# A nanobody against an arginine-rich, partly greasy site on a transposase zinc-finger domain

The target is the IS204/IS1001/IS1096/IS1165 transposase zinc-finger domain-containing protein from an Acidimicrobiaceae bacterium; the chain used here may be only one domain of it. The binder is a nanobody. Its site poses a mixed chemical problem: several arginines call for negative charge, yet they sit among acidic residues that repel it and greasy patches that need to be covered. Every structure and every verdict on binding below is computed, not measured.

Target sequence: MCERLVGLGDVEVLGVDDEAGAPLRVHIRRRAPRPGCVGCGGALWSDGERVVELVDLPVFGRPALLVWHKRRWRCGDCDCAAGTVTEQDPQIAPERERLTTRAGRWATRQSGRGRPHDDIAAELGCSWHPVNVSVLTFPHD

Starting nanobody sequence: QVQLQESGGGLVQAGGSLRLSCAASGSDDDDYGMTWYRQAPGKQREWVATMLSGGMTMYASSVEGRFTLSRDNAKNTVYLQMNSLKPEDTAVYYCNLPHNYRYYWGQGTQVTVSS

The two are predicted to dock like this:
Amino acid sequence: MCERLVGLGDVEVLGVDDEAGAPLRVHIRRRAPRPGCVGCGGALWSDGERVVELVDLPVFGRPALLVWHKRRWRCGDCDCAAGTVTEQDPQIAPERERLTTRAGRWATRQSGRGRPHDDIAAELGCSWHPVNVSVLTFPHD
Amino acid sequence: QVQLQESGGGLVQAGGSLRLSCAASGSDDDDYGMTWYRQAPGKQREWVATMLSGGMTMYASSVEGRFTLSRDNAKNTVYLQMNSLKPEDTAVYYCNLPHNYRYYWGQGTQVTVSS
């Protein structure tokens, strides 16, 4: 379990869904403290969670999903334009992407070595329907 | 709380096709993930397919190439198109959300494939 979290930053494992034949689902939450409001610097109030599933690197050949319970916040200041904020962490995944950052960087390296995207997707255990799983999202350092 | 309604099951001959629907209501988000499971009498629940938010899909090896997920965001509905059906596909089919997987199982929709 702990070795699967290397490269994800400071996260807490909430649980693991290990159904036979299914991708392994690892539920996580970020440990980082609550941020201040970027608009006014004021306090943020909890506004629930948004759960996203991210394709992660396989575990011993088994497809794996990172299920991230992203915290949401709202600014309590009526004059603040910031509104609702959903937790982001580029160490876990870029905004709007469906691969973890580590899985996306891995996929980019495979593509750069000439592997077809269908072969890369098969190793991750997913298909490339018309979704933007793009090597351009994970630029080379 | 999100509510899910499965539909589209029925009796079909081997080699035939069915399209299952999973309609969601009460969701805050139009772009949600969805997973289909199935359970035959006396057997453990089996994963069938997952659509991630953004439309990426994953399929169990037993159904890959025969079953296809699609989504109609205007109707908040995910479809499972099942082609080339076999008697071993006979089961009750359930849909579920990623974070609700443990808590929200409806009655499902029966699929029966006769030889």

Residues are numbered sequentially along each chain, not by an antibody scheme.

On the target, R25, R50, R72, R96 and R98 supply positive charge, while E19, E49 and E53 supply negative charge. V55, L65, L99, C126 and P130 offer nonpolar surface. The starting nanobody meets the arginines with D29 and D31 in CDR1, which form salt bridges with R50 and R98. CDR2 lies over the greasier part through L52, M56 and M58, and CDR3 adds contacts from P98, H99 and Y101. This is the first working design.

## 1. L52Q

L52 is in CDR2, where its side chain rests against the target's E53 and L65. The replacement keeps a similar length but swaps a greasy side chain for a polar amide.

This variant is expected to be a far weaker binder, so the working design stays as it is. The model gives Q52 no dependable placement, and so no contacts to read. A likely reason is that a polar group is poorly suited to the space beside L65.

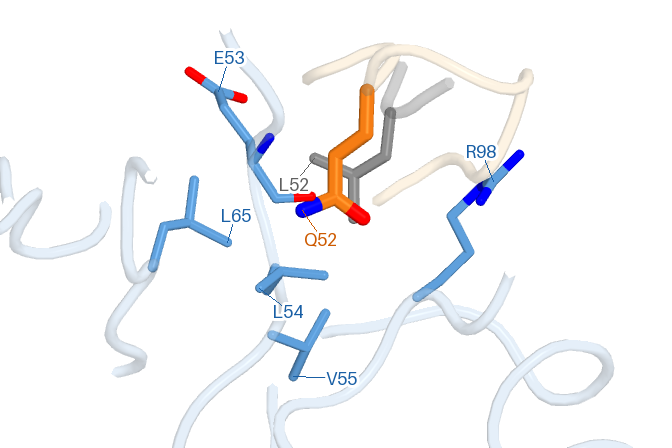
Close-up of L52Q, with the old side chain in gray, the new one in orange and target residues, including E53, L65 and R98, in blue. Throughout, dashed lines are the polar contacts of just the one model drawn; a bond that most other predictions lack is treated as absent in the text.

## 2. L52A

The same L52, touching E53 and L65, is now cut back to a small nonpolar side chain.

Predicted binding is about level with that of the working design, which is kept. A52 still touches E53 but no longer L65. Nearby, the binder's S53 gains contacts with V52 and E53, while framework R45 loses its salt bridge with E19. Perhaps a small nonpolar residue is tolerated here because, unlike Q, it brings no polar group to the greasy surface.

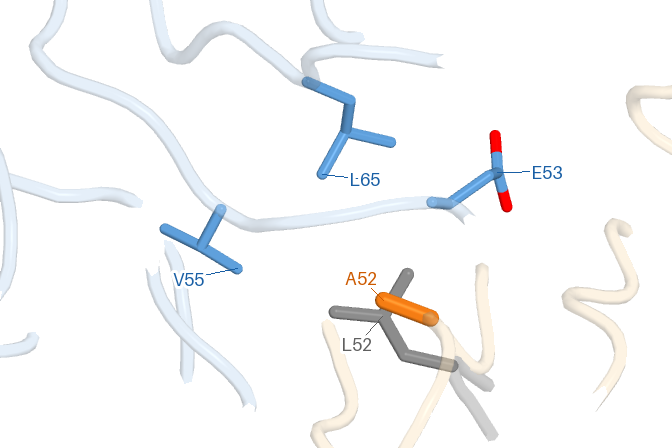
Close-up of L52A, with the target's E53, V55 and L65.

## 3. L52A, S53T and M56L

Three CDR2 replacements are made together. L52 touches E53 and L65; S53 hydrogen-bonds to R98 through its backbone; M56 lies against L99, C126 and W128.

The combination is expected to be a stronger binder, and all three replacements are carried forward. A52 keeps its contact with E53. T53 now touches V52 and E53 and hydrogen-bonds to the backbone of E53 through both its own backbone and its side chain. L56 settles among V55, R98, C126 and P130. Since L52A alone changes little, the gain probably needs S53T, M56L or both, but no variant separates them.

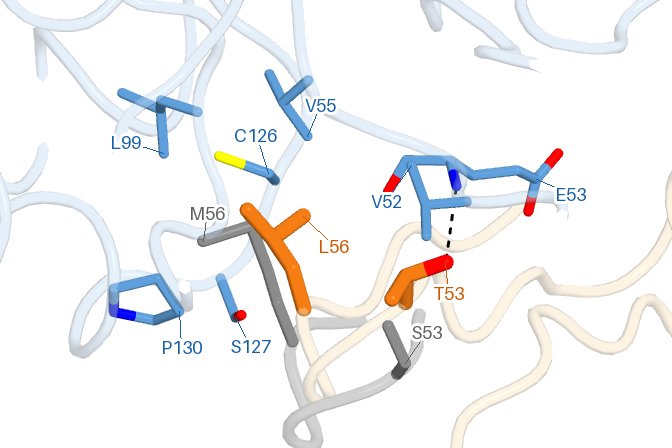
Close-up of M56L and S53T, with target residues including V52, E53, V55, C126 and P130.

## 4. T53D, P98L and Y101R

T53 touches V52 and E53 and hydrogen-bonds to E53's backbone. In CDR3, P98 touches E53, and Y101 makes only slight contact with L14. The replacements introduce a negative charge, a larger greasy side chain and a positive charge.

The prediction is a far weaker binder, and the working design is unchanged. D53 keeps a hydrogen bond to E53's backbone, but its charge lies near that of E53. L98 moves to H27. R101 forms a salt bridge with E49, yet sits close to R29, another positive charge. Repulsion between like charges may contribute, though the three effects can't be told apart.

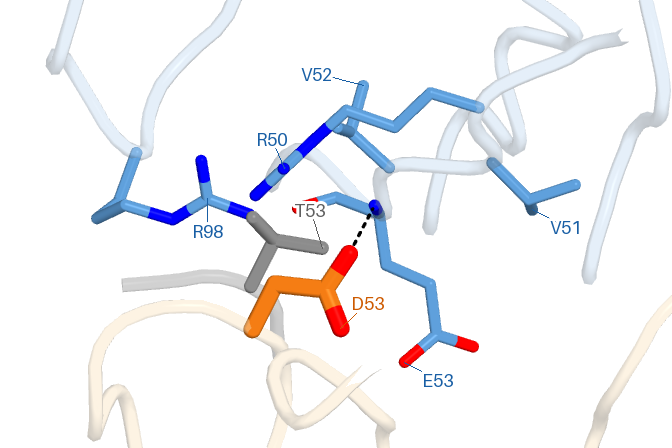
Close-up of T53D, with target residues including V52, E53 and R98.

## 5. M58S

M58, near the end of CDR2, covers a nonpolar patch made by P23, L65, G125 and C126 of the target. The replacement is much shorter and polar.

A far weaker binder is expected, so M58 stays. S58 has no reliably modelled position. The probable cause is that a small hydroxyl side chain can't cover the greasy surface that M58 does.

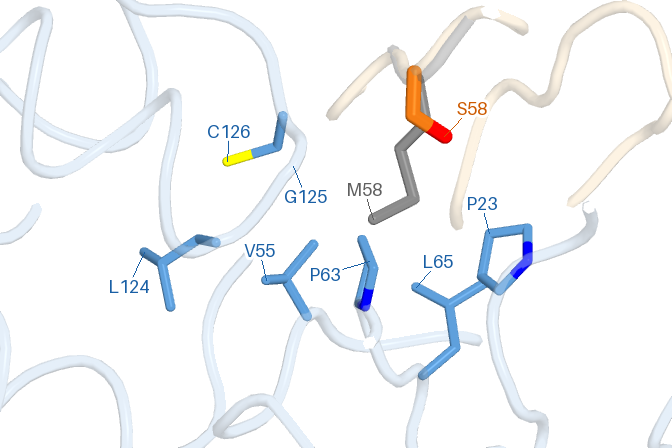
Close-up of M58S, laid onto the earlier design's pose, with target residues including P23, L65, G125 and C126.

## 6. G33N and L56F

G33 in CDR1 comes only just within reach of E53. L56 sits among V55, R98, C126 and P130. One replacement adds a polar side chain, the other a flat aromatic ring.

Together they are expected to give a far weaker binder, and neither is kept. N33 does reach E53, and F56 keeps V55, R98 and P130 but loses C126. The whole binder also shifts: D31, N100 and Y101 gain hydrogen bonds, while T53 and P98 lose their contact with E53 and T57 loses a hydrogen bond to S127. The bulk of the ring at position 56 may be part of the trouble, but this pair can't show which replacement matters more.

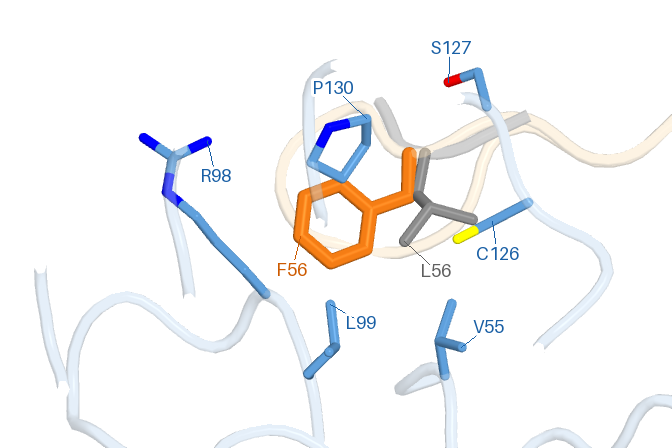
Close-up of L56F, with target residues including V55, R98, C126 and P130.

## 7. L56W

Here L56, with the same four target neighbors, is replaced on its own by the largest aromatic side chain.

The variant is expected to be a far weaker binder, and L56 remains in the working design. The model doesn't place W56 dependably. With no other edit involved, the predicted loss belongs to this replacement, and excess size is the simplest explanation.

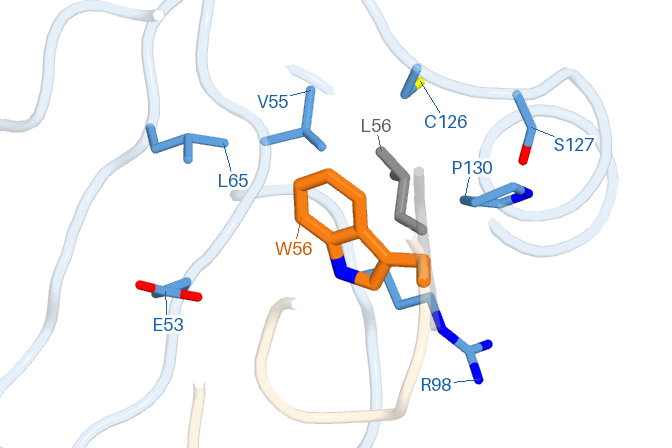
Close-up of L56W, with target residues including V55, R98, C126 and P130.

## 8. T53F, T57Y and N100K

T53 touches V52 and E53 and hydrogen-bonds to E53's backbone. T57 hydrogen-bonds to S127 through its backbone and its side chain. N100, in CDR3, has no lasting contact with the target. Two of the replacements are bulky aromatics and the third is a positive charge.

Predicted binding falls far below that of the working design, which carries on unaltered. None of the three new side chains has a trustworthy position. Large rings in place of two small, hydrogen-bonding threonines could plausibly disturb this stretch, but the contribution of each replacement is unknown.

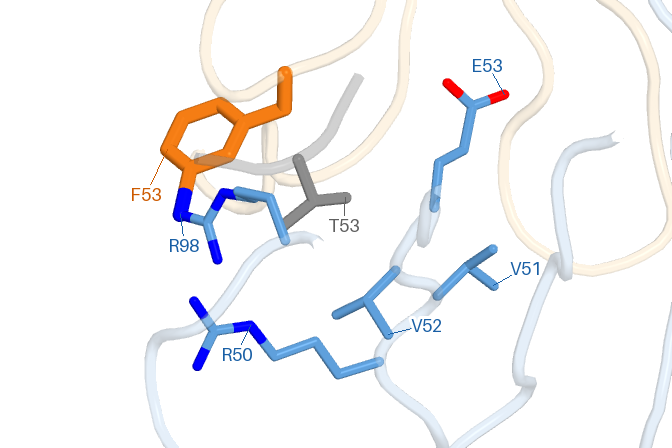
Close-up of T53F, with target residues including V52, E53 and R98.

## 9. Y101F

Y101 in CDR3 makes only slight contact with L14. The replacement removes its hydroxyl and keeps the ring.

This variant is expected to bind about as well as the working design, which is retained. F101 rests against H27. The small difference fits a hydroxyl that has no evident role in the working design's interface.

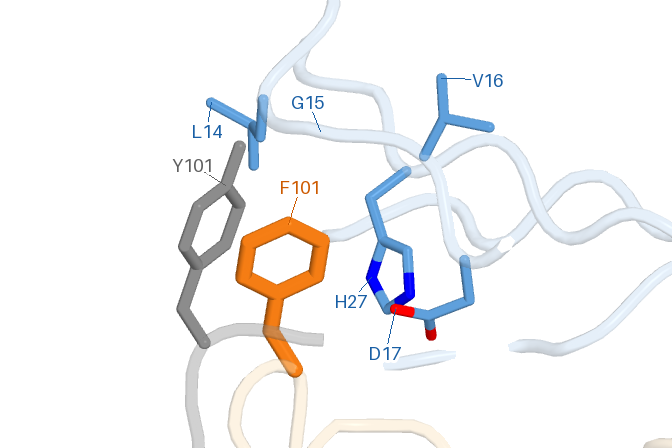
Close-up of Y101F, with target residues including L14, D17 and H27.

## 10. T53P and L56Y

T53 again gives up its contacts with V52 and E53 and its hydrogen bonds to E53, this time to a rigid proline. L56, among V55, R98, C126 and P130, becomes a polar-tipped aromatic.

The pair is expected to be a far weaker binder, and the working design stands. Neither new side chain is placed reliably. Proline has no backbone N–H to offer and no side-chain hydroxyl, so it can't fully replace T53's hydrogen bonding; how much of the loss comes from Y56 remains open.

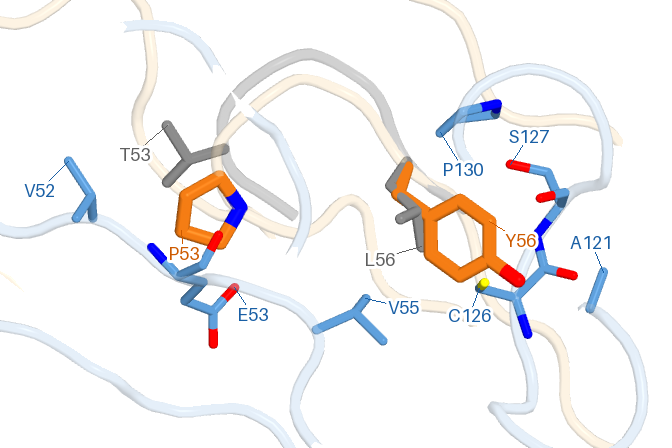
Close-up of L56Y and T53P, laid onto the earlier design's pose, with target residues including V52, E53, V55, C126 and P130.

## 11. M58I

M58, covering P23, L65, G125 and C126, is replaced by another greasy side chain, shorter and branched.

Even so, the expected result is a far weaker binder, and M58 is kept. I58 retains only P23, and T57 loses a hydrogen bond to S127. Greasiness alone therefore seems insufficient here; the length and flexibility of methionine probably matter too.

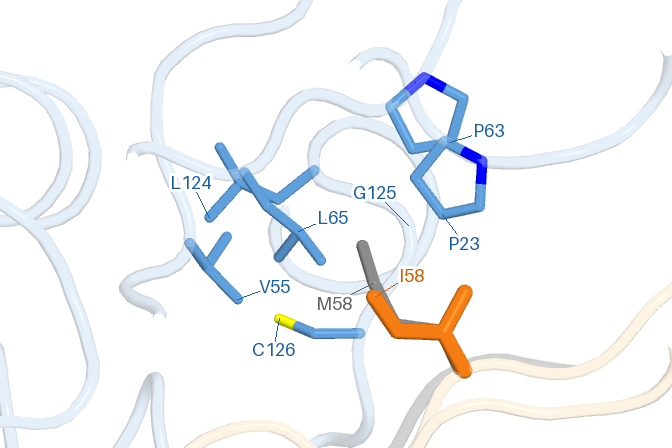
Close-up of M58I, with target residues including P23, L65, G125 and C126.

## 12. D29L

In the working design, D29 in CDR1 touches R50 and forms salt bridges with R50 and R72. The replacement is similar in size but uncharged.

It is expected to be a weaker binder, plainly though not drastically, and D29 stays. L29 has no lasting contact, and the binder shifts. Framework residues Y37 and W47 gain contacts near A20 and A22, while T50, T53 and T57 lose hydrogen bonds. Losing a negative charge that faces two arginines is the likely root of the change.

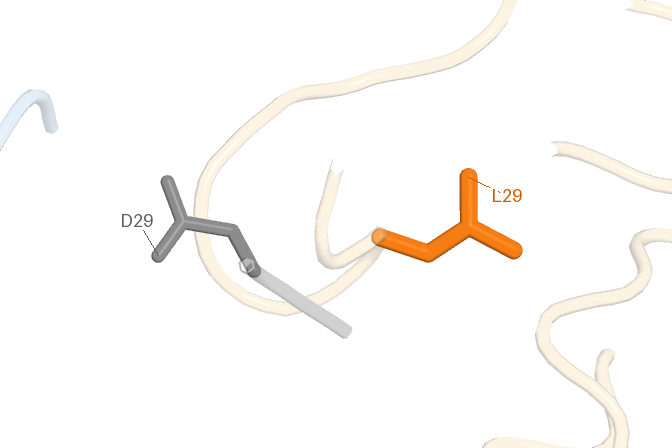
Close-up of D29L, with the old binder laid onto the new pose; no target residue is close enough to be drawn.

## 13. G33E and L56Y

G33 barely reaches E53, and L56 sits among V55, R98, C126 and P130. The first replacement adds a negative charge, the second an aromatic ring.

The outlook is a far weaker binder, so both original residues remain. Neither E33 nor Y56 has a dependable modelled position. Placing a negative charge near E53 is unpromising, but the effect of Y56 can't be separated from it.

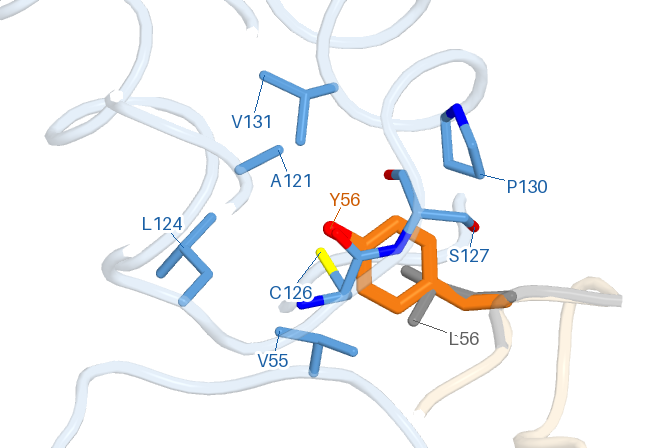
Close-up of L56Y, laid onto the earlier design's pose, with target residues including V55, C126, S127 and P130.

## 14. Y32N

Y32 in CDR1 has no lasting contact with the target. The replacement is smaller and more polar.

This variant is expected to be a stronger binder, and N32 joins the working design. N32 makes no steady contact of its own. Elsewhere, L56 gains L99 while H99 loses V51. These modest changes don't really explain the improvement.

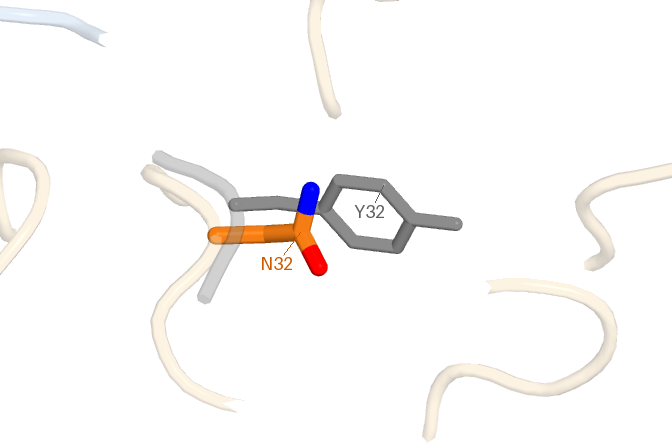
Close-up of Y32N; no target residue is close enough to be drawn.

## 15. G33S and G54Y

G33 makes slight contact with E53, and G54 in CDR2 hydrogen-bonds to R98 through its backbone. One replacement adds a small hydroxyl, the other a large aromatic ring.

The pair is expected to be a stronger binder, and both replacements are adopted. S33 touches E53 and hydrogen-bonds to it, while Y54 lies against R96 and R98. D30 gains salt bridges with R50 and R96, although D31 loses its own with R50 and T53 no longer touches E53. An aromatic ring often sits well against arginine, which may help, but the two replacements are never tested apart.

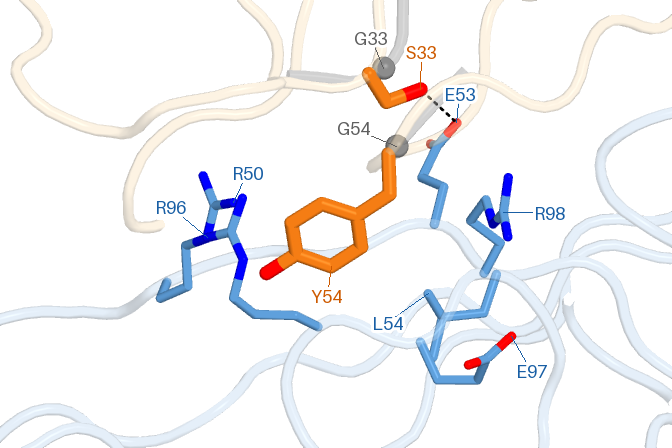
Close-up of G54Y and G33S, with target residues including R50, E53, R96 and R98.

The last working design is also the best overall, and it is expected to be a far stronger binder than the starting nanobody. It carries L52A, S53T, M56L, Y32N, G33S and G54Y.

Final nanobody sequence: QVQLQESGGGLVQAGGSLRLSCAASGSDDDDNSMTWYRQAPGKQREWVATMATYGLTMYASSVEGRFTLSRDNAKNTVYLQMNSLKPEDTAVYYCNLPHNYRYYWGQGTQVTVSS

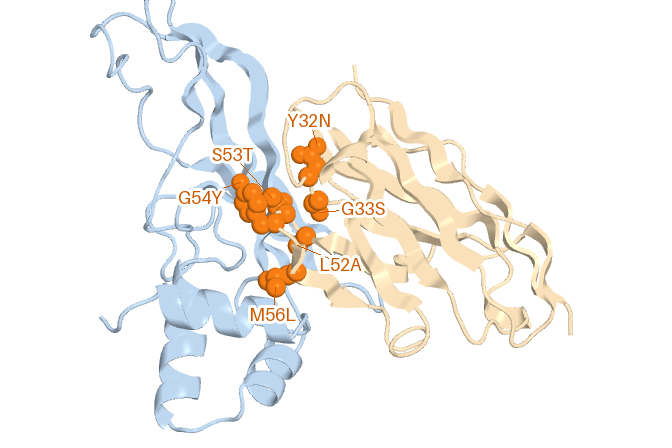
The whole final complex, with the target in pale blue, the binder in pale orange and the side chains that differ from the start as orange spheres.

## What this target wants from a binder

The predictions favor negative charge in CDR1 facing the target's arginines. D29 has direct support, since its loss as L29 weakens predicted binding; D30 and D31 also form salt bridges in the final model but are never replaced. Position 33 lies near E53. S33 appears in a stronger pair, while N33 and E33 appear only in weaker ones, each alongside an aromatic at position 56.

CDR2 carries most of the greasy contact, and its side chains look sensitive to shape. M58 is the clearest case: both S and I are predicted to be far worse. Position 56 favors leucine. W alone is strongly unfavorable, and F and Y appear only in much weaker combinations. Position 52 accepts a small nonpolar alanine but not a polar glutamine.

Next to E53, T53 is the favored choice, hydrogen-bonding to the target's backbone; D, F and P all occur in far weaker variants, though never alone. Y54 looks promising against R96 and R98, with its separate effect unproven. In CDR3, Y101 can lose its hydroxyl at little predicted cost.

The things to avoid are extra negative charge beside E53, large aromatics at position 56, and short or branched substitutes for M58. The benefit of N32 is worth keeping, even though its contacts leave the reason unclear.